A tyrosine on a short strand of UPF0223 protein lp_2149, from Lactiplantibacillus plantarum, offers a binder both a ring to lie against and a backbone to pair with. The starting nanobody meets this strand with CDR3, while CDR1, CDR2 and the framework reach a neighbouring helix. All structures and binding effects described here are computed, and none is measured.

Target sequence: MKMPKHNDNYQYPLDETWTTAEIIKVTTFYQAIEAANEGTIATADLLAAYRDFKTVVPAKSEEKRLARDYEAASGYRIYQTMRAAQETNKQRFQYRD

Starting nanobody: QVQLQESGGGLVQPGGSLRLSCAASGFTQENSLESWVRQAPGEGREWVSTISGKDGETYYADSVEGRFTIARDNVKNTLYLLMDSLKSDDTAVYYCARLDIYSNGFLDIYWGQGTQVTVSS

This is the structural model for those sequences.
């Protein structure tokens, strides 16, 4: 089982001005995106994590910047994942490119 | 190299209690967050609780607040999760995680291998 510090486990982008509570919300959202891309997640849980993320990152320009950094690190596409999640009627969600 | 190892999981009846431990080895980092995250069968990972290494402040998910207590023993370099009033919905593999925060705008995350908690009616 590989759990190395760098490159094999991608780093999460963060804004240094975030409080601890804000970091928890953002990293919880990153993990929900991972769950959707790697397996399945309850649609409601992913949408709730996104709502919490948006309370920390309300500006669209900053959301896009974080999404680019996250995709560069992880390979997962936040916008496409969230668009698919918002369009589905299924209780369980997975995203595949 | 940072290594995390969970223990203390098991089978418990609803309303019961368990204490999980996460022994850490390797580098210590002052600006860190230590967390418990759980994963039920077929689900994604769900954040449970965090304690800040910097100031010891604690944070809980709504679903566990009032029932779970996170604590750290700095001498033993061990993170704990005291779980009371357990429900079947708490059944999951519980992972500890350490988030090391750096001034460069990124954080590193380390995961343990998990310990199974089963709450059976």

Numbering runs sequentially along each chain and follows no antibody scheme. Every mutation is in the binder, and each trial is compared with the reference, the best design up to that point.

## Trial 1: Position 109

Binder Ile109, in CDR3, rests against target Tyr12. In what direction, if any, would p.Ile109Leu move binding?

Prediction: Sharply downward, so the start remains the reference. The variant has no reliably modelled placement on the target, leaving no contacts to explain the drop.

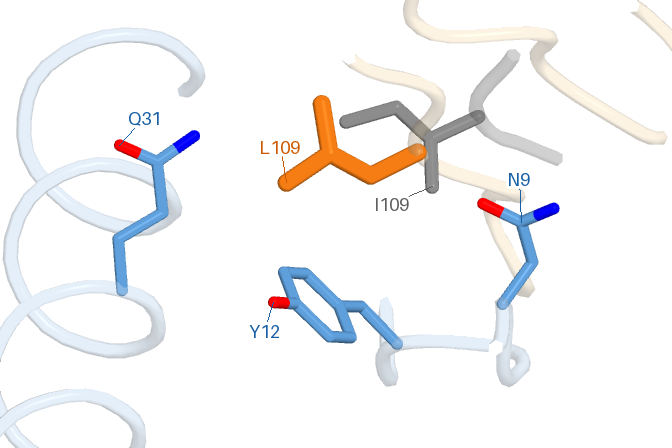
The site of p.Ile109Leu, with the old side chain gray, the new one orange, and target Asn9, Tyr12 and Gln31 blue. In every panel, a dashed line is a polar contact in that particular model; some don't hold up in repeat predictions, and the text doesn't count them.

## Trial 2: Positions 105, 107 and 108

Binder Gly105 and Leu107 pair their backbones with target Leu14 and Tyr12 respectively, and binder Asp108 hydrogen-bonds to target Gln11. Is p.Gly105Phe/p.Leu107Thr/p.Asp108His expected to enhance or reduce affinity?

Prediction: Expected to reduce it greatly. The binder shifts and both backbone pairings go, although Thr107 bonds to the target's Tyr12 backbone. Phe105 finds no lasting partner, and His108 only grazes the strand. Lost pairing is a likely cause, but no single mutation can be blamed.

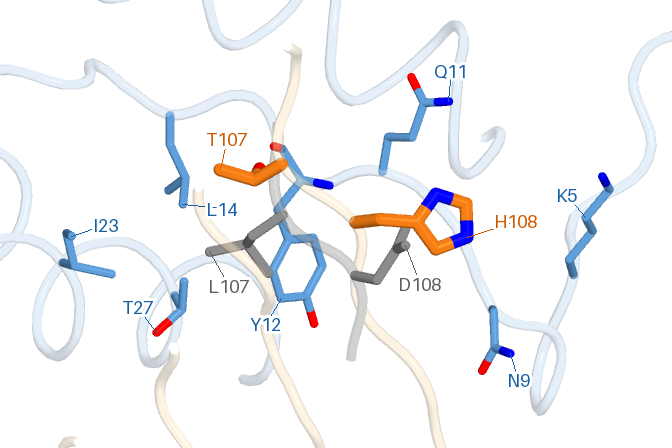
Mutations p.Leu107Thr/p.Asp108His with target Lys5, Asn9, Gln11, Tyr12 and Leu14.

## Trial 3: Positions 102, 104 and 107

Binder Tyr102 and Asn104 brush target Glu16, while the Leu107 side chain lies against target Tyr12 and Leu14. How does p.Tyr102Glu/p.Asn104His/p.Leu107Tyr affect affinity?

Prediction: No discernible effect, and the reference stands. Glu102 and His104 make no stable contact. Tyr107 keeps the backbone pairing, touches target Leu14 and Glu16, and bonds to the latter's backbone, suggesting that a long side chain can find room here.

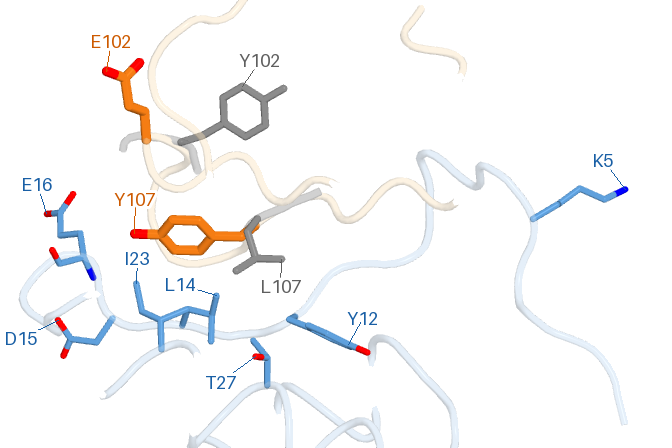
Mutations p.Tyr102Glu/p.Leu107Tyr with target Tyr12, Leu14, Asp15 and Glu16.

## Trial 4: Position 103

Binder Ser103, in CDR3, only skims target Glu16. Does p.Ser103Asp undermine what the reference does well?

Prediction: No, it keeps pace, but is not carried forward. Asp103 skims the same glutamate, probably too loosely for the like charges to matter.

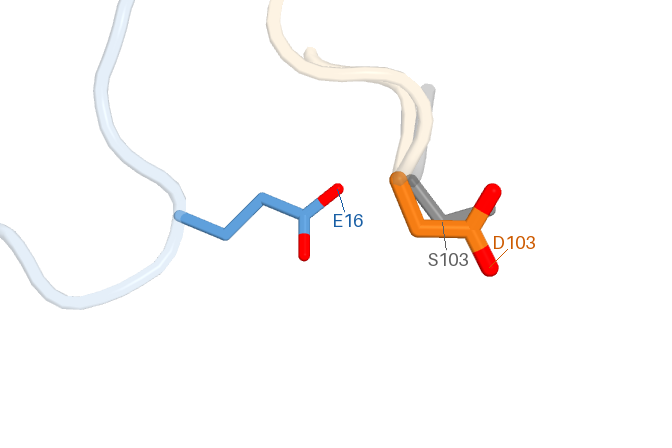
Mutation p.Ser103Asp beside target Glu16.

## Trial 5: Position 107

Binder Leu107 pairs with the target's Tyr12 backbone and leans on Tyr12 and Leu14. Tighter or looser binding after p.Leu107His?

Prediction: Looser. His107 still contacts target Gln11, Tyr12 and Leu14, but the binder moves, separating its Gly105 backbone from target Leu14 and its Phe106 from target Pro13. The polar ring may favor an arrangement that costs its neighbours their hold.

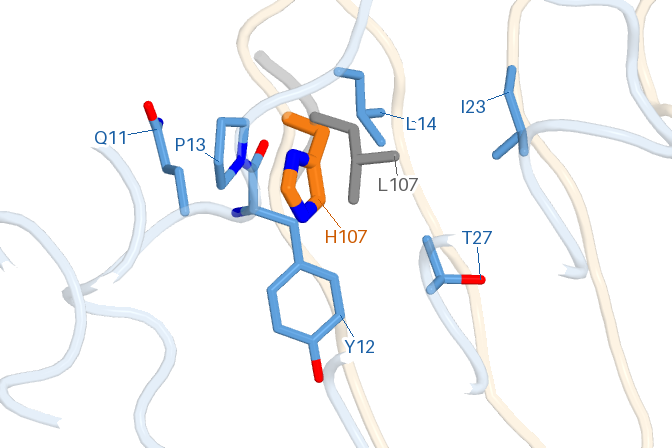
Mutation p.Leu107His among target Gln11, Tyr12, Pro13 and Leu14.

## Trial 6: Position 105

Binder Gly105 shares a backbone hydrogen bond with target Leu14. In what direction, if any, would p.Gly105His move binding?

Prediction: Downward. The bond survives, but framework contacts rearrange, and binder Trp111 leaves target Gln31. Glycine may allow a loop shape that larger residues strain, though the local contacts do not show this.

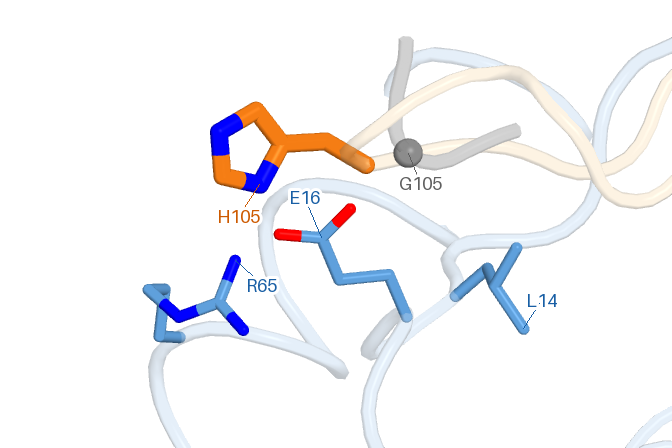
Mutation p.Gly105His near target Leu14, Glu16 and Arg65.

## Trial 7: Position 107

Binder Leu107 presents a hydrophobic side chain to target Tyr12 and Leu14. Is p.Leu107Ser expected to enhance or reduce affinity?

Prediction: Expected to reduce it slightly. Ser107 keeps the pairing and the Leu14 contact, and trades packing against Tyr12 for a further bond to its backbone. Binder Asp108 loses its bond to target Gln11. The small cost suggests that bulk at 107 is largely dispensable.

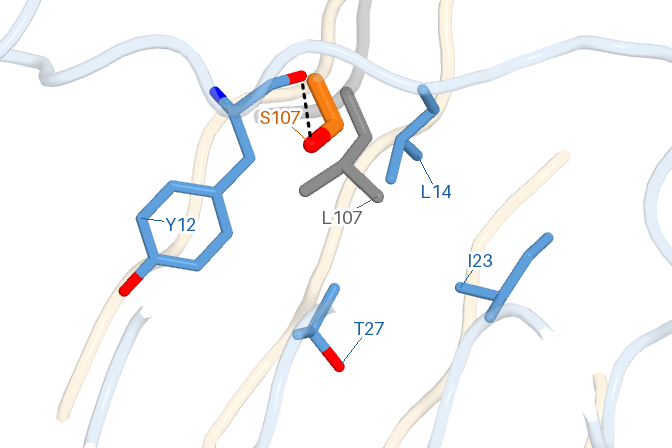
Mutation p.Leu107Ser with target Tyr12, Leu14, Ile23 and Thr27.

## Trial 8: Positions 106, 109 and 110

Binder Phe106 covers target Gln11 and Pro13, Ile109 meets target Tyr12, and Tyr110 has no regular partner. How does p.Phe106Tyr/p.Ile109Met/p.Tyr110Gln affect affinity?

Prediction: Affinity decreases. In a shifted pose, Tyr106 adds contact with target Tyr12, while Met109 leaves that ring for target Thr27 and Gln31. Both Met109 and Gln110 reach target His6. Drawing position 109 off the strand may hurt, but the mutations cannot be separated here.

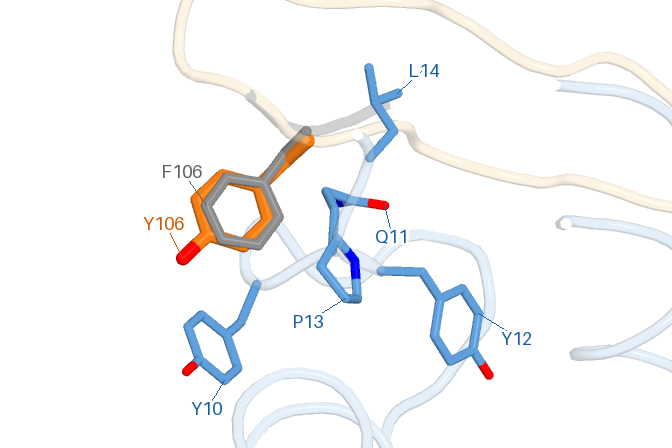
Mutation p.Phe106Tyr along target Tyr10, Gln11, Tyr12, Pro13 and Leu14.

## Trial 9: Position 107

Binder Leu107 sits against target Tyr12 and Leu14. Does p.Leu107Val undermine what the reference does well?

Prediction: Yes, severely. Val107 keeps its backbone pairing but no longer packs against Tyr12. The binder shifts, and its Gly105 loses the bond to target Leu14. Since the smaller serine costs little, size is an unlikely explanation. Valine branches right beside the backbone, like the threonine of trial 2, and may crowd this spot.

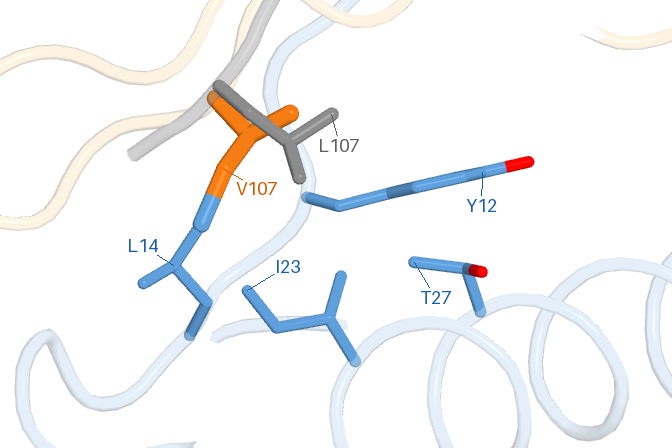
Mutation p.Leu107Val with target Tyr12, Leu14, Ile23 and Thr27.

## Trial 10: Position 103

Binder Ser103 makes only glancing contact with target Glu16. Tighter or looser binding after p.Ser103Thr?

Prediction: Neither, really, and the reference is unchanged. Thr103 stays just as peripheral, and contacts gained and lost elsewhere appear to balance.

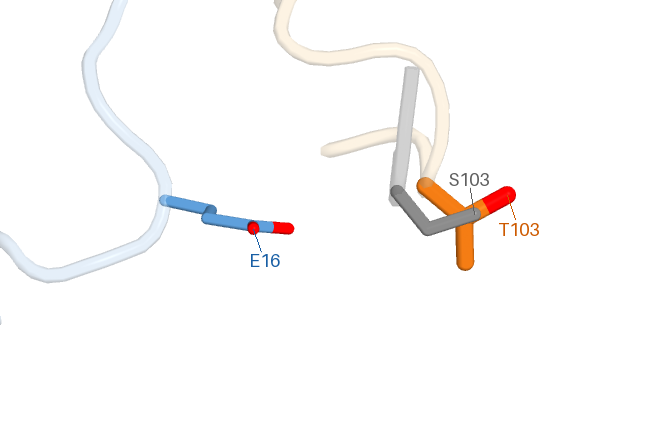
Mutation p.Ser103Thr beside target Glu16.

## Trial 11: Position 108

Binder Asp108 hydrogen-bonds to Gln11 on the target's strand. In what direction, if any, would p.Asp108Thr move binding?

Prediction: Upward, and the variant becomes the reference. Thr108 rests against target Asn9, while the Gln11 bond disappears and binder Phe106 leaves target Pro13. These contacts do not readily explain the gain. A neutral, strand-favoring threonine may be easier to bury than a charged aspartate.

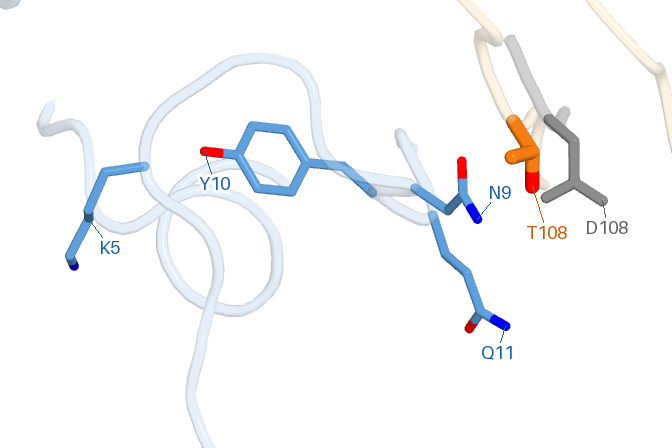
Mutation p.Asp108Thr with target Lys5, Asn9, Tyr10 and Gln11.

## Trial 12: Positions 106, 107 and 109

Binder Phe106 now touches target Gln11, Leu107 touches target Tyr12, Leu14 and Thr27, and Ile109 touches target Tyr12. Is p.Phe106Trp/p.Leu107Ala/p.Ile109Leu expected to enhance or reduce affinity?

Prediction: Expected to enhance it, and all three mutations join the reference. Trp106 spans target Gln11, Tyr12 and Pro13 and reaches the helical residues Asp69 and Ala73. Ala107 keeps the backbone pairing. Leu109 pairs with the target's Tyr10 backbone and lies against Tyr12 and Gln31.

The broader ring and longer pairing plausibly work together. The same Leu109 fares very badly in trial 1, so its effect seems to depend on its neighbours.

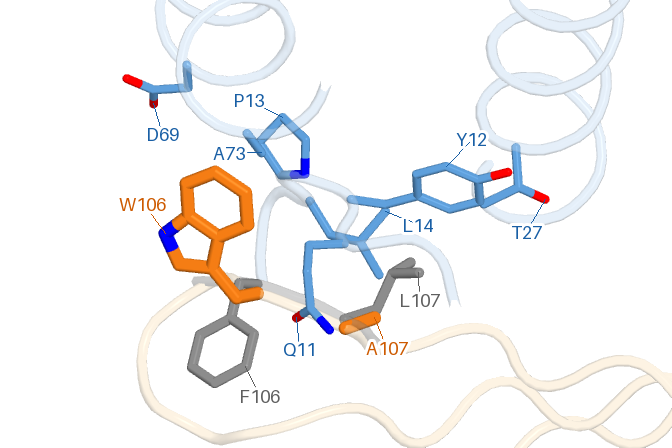
Mutations p.Phe106Trp/p.Leu107Ala with target Gln11, Tyr12, Pro13, Leu14, Asp69 and Ala73.

## Trial 13: Position 30

Binder Glu30, in CDR1, has no lasting contact with the target. How does p.Glu30Asp affect affinity?

Prediction: No discernible effect, so Glu30 stays. Asp30 is equally uninvolved, which probably explains why shortening the side chain matters so little.

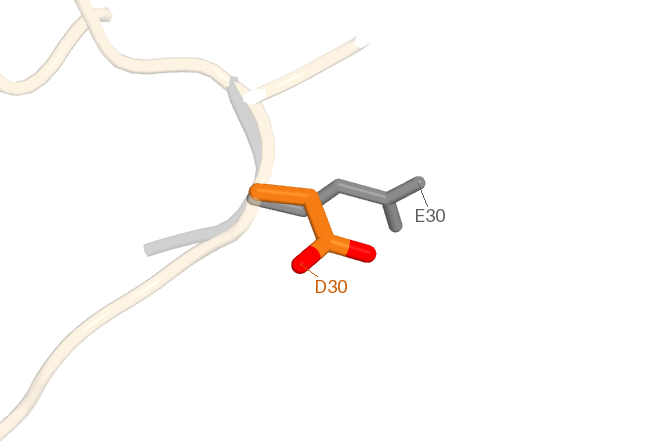
Mutation p.Glu30Asp, with no target residue close enough to draw.

## Trial 14: Position 32

Binder Ser32, also in CDR1, lacks a stable partner on the target. Does p.Ser32Ala undermine what the reference does well?

Prediction: No, it keeps pace without replacing it. Ala32 also stays off the interface, and new contacts elsewhere, with target Asn7 and Tyr12, bring no evident benefit.

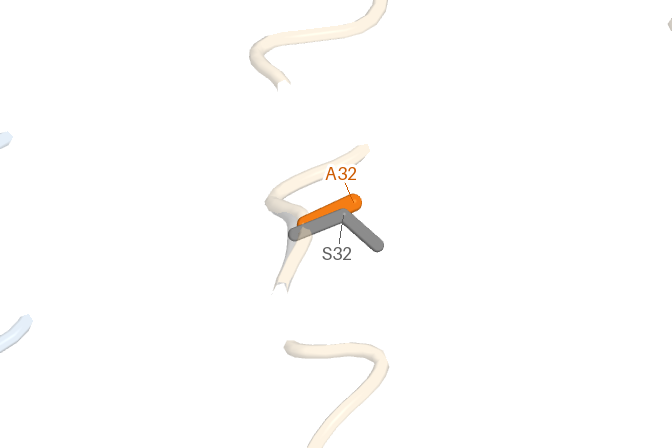
Mutation p.Ser32Ala, with no target residue near enough to show.

## Trial 15: Position 106

Binder Trp106 bridges the target's strand and its helical Asp69 and Ala73. Tighter or looser binding after p.Trp106Tyr?

Prediction: Much looser. Tyr106 retains only target Gln11 and Pro13, and binder Thr108 loses target Asn9 and Gln11. This single change shows how much the reference depends on tryptophan, probably because a lone ring cannot span strand and helix.

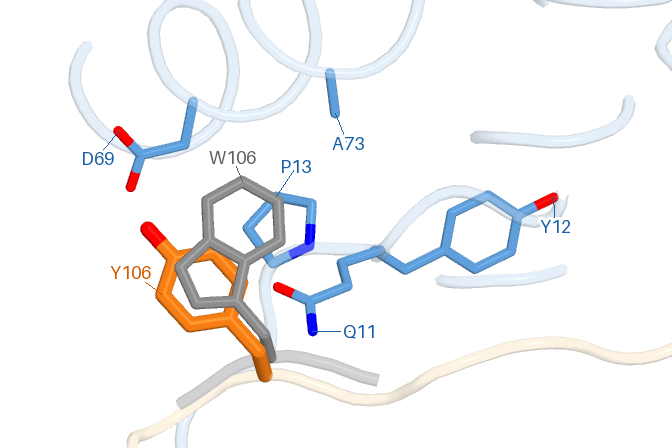
Mutation p.Trp106Tyr with target Gln11, Tyr12, Pro13, Asp69 and Ala73.

## Trial 16: Position 33

Binder Leu33, in CDR1, leans on Thr20 and Ile23 of a target helix. In what direction, if any, would p.Leu33Thr move binding?

Prediction: Slightly upward, making this the reference. Thr33 scarcely reaches target Thr20. Binder Ile101 gains contact with target Glu16, and binder Leu109 leaves target Gln31. A smaller residue may let CDR3 settle differently, but the contacts offer no firm explanation.

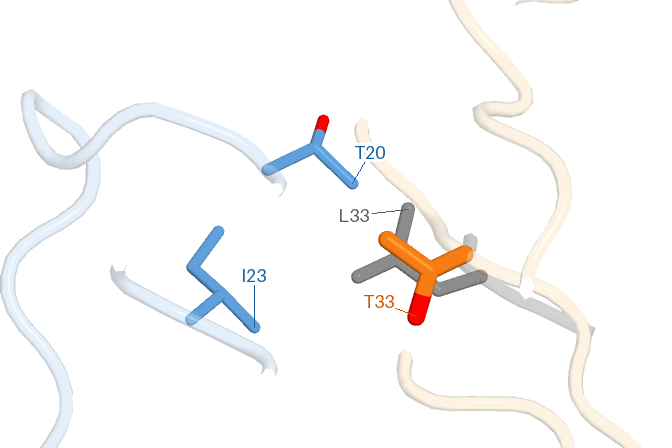
Mutation p.Leu33Thr beside target Thr20 and Ile23.

## Trial 17: Position 106

Binder Trp106 lies across target Gln11, Tyr12, Pro13, Asp69 and Ala73. Is p.Trp106Val expected to enhance or reduce affinity?

Prediction: Expected to reduce it greatly. Val106 holds only target Gln11, which binder Thr108 now loses, and binder Ile101 parts from target Leu14. Hydrophobic character apparently cannot substitute for tryptophan's reach.

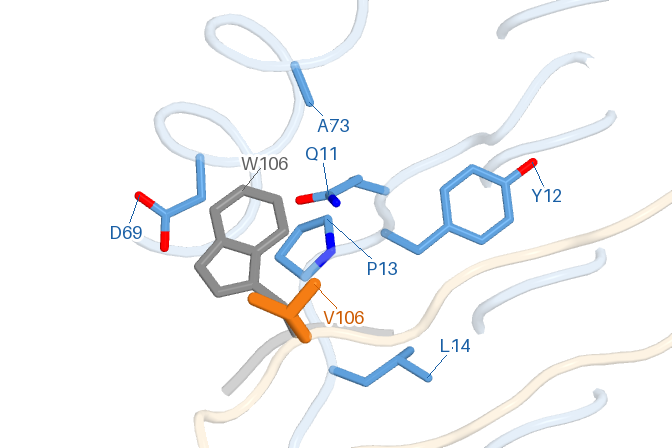
Mutation p.Trp106Val with target Gln11, Tyr12, Pro13, Leu14, Asp69 and Ala73.

## Trial 18: Positions 33, 102 and 103

Binder Thr33 grazes target Thr20, while binder Tyr102 and Ser103 graze target Glu16. How does p.Thr33Leu/p.Tyr102His/p.Ser103Asp affect affinity?

Prediction: No discernible effect, and the reference holds. Leu33 regains target Thr20 and Ile23, His102 and Asp103 make no lasting contact, and binder Ile101 loses target Glu16. The exchange seems roughly even, consistent with only a mild preference at 33.

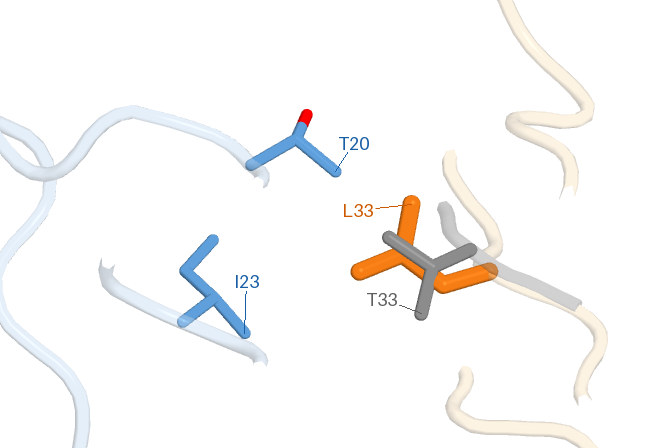
Mutation p.Thr33Leu beside target Thr20 and Ile23.

## What does this target want from a binder?

The best design overall comes from trial 16 and carries p.Leu33Thr/p.Phe106Trp/p.Leu107Ala/p.Asp108Thr/p.Ile109Leu. It is predicted to bind far better than the start, with a confidently modelled interface.

Final sequence: QVQLQESGGGLVQPGGSLRLSCAASGFTQENSTESWVRQAPGEGREWVSTISGKDGETYYADSVEGRFTIARDNVKNTLYLLMDSLKSDDTAVYYCARLDIYSNGWATLYWGQGTQVTVSS

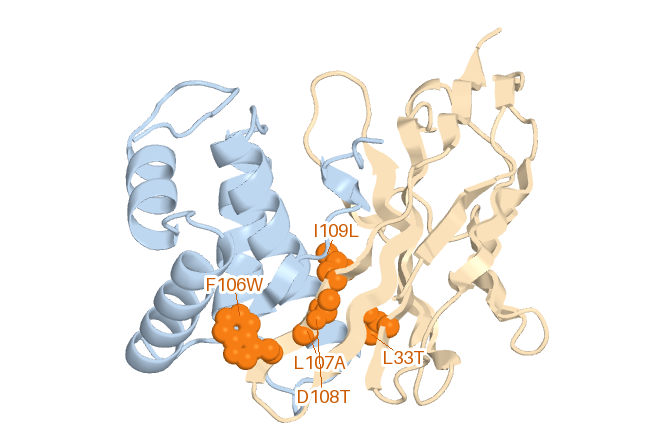
The whole final complex, with the target pale blue, the binder pale orange, and side chains that differ from the start as orange spheres.

The predictions favor a CDR3 that runs alongside the target's strand, with the backbones of binder residues 105, 107 and 109 paired to target Leu14, Tyr12 and Tyr10. They favor glycine at 105, threonine at 108, and at 106 a tryptophan that reaches target Asp69 and Ala73. Alanine at 107 and leucine at 109 suit that setting, though neither is shown to help alone.

Around this core, binder Trp47, Thr50 and Tyr59 gather on target Ile24, binder Trp111 meets target Tyr10 and Gln31, and binder Glu43 forms a salt bridge with target Arg92. These binder positions go untested. Positions 30, 32 and 102 to 104 tolerate the substitutions tried, and 33 leans slightly toward threonine.

The predictions disfavor replacing Trp106 with tyrosine or valine, placing histidine at 105 or 107, and introducing Leu109 by itself into the starting loop. They also weigh against valine at 107, and possibly threonine, whose branching beside the backbone may push CDR3 out of line with the target's strand.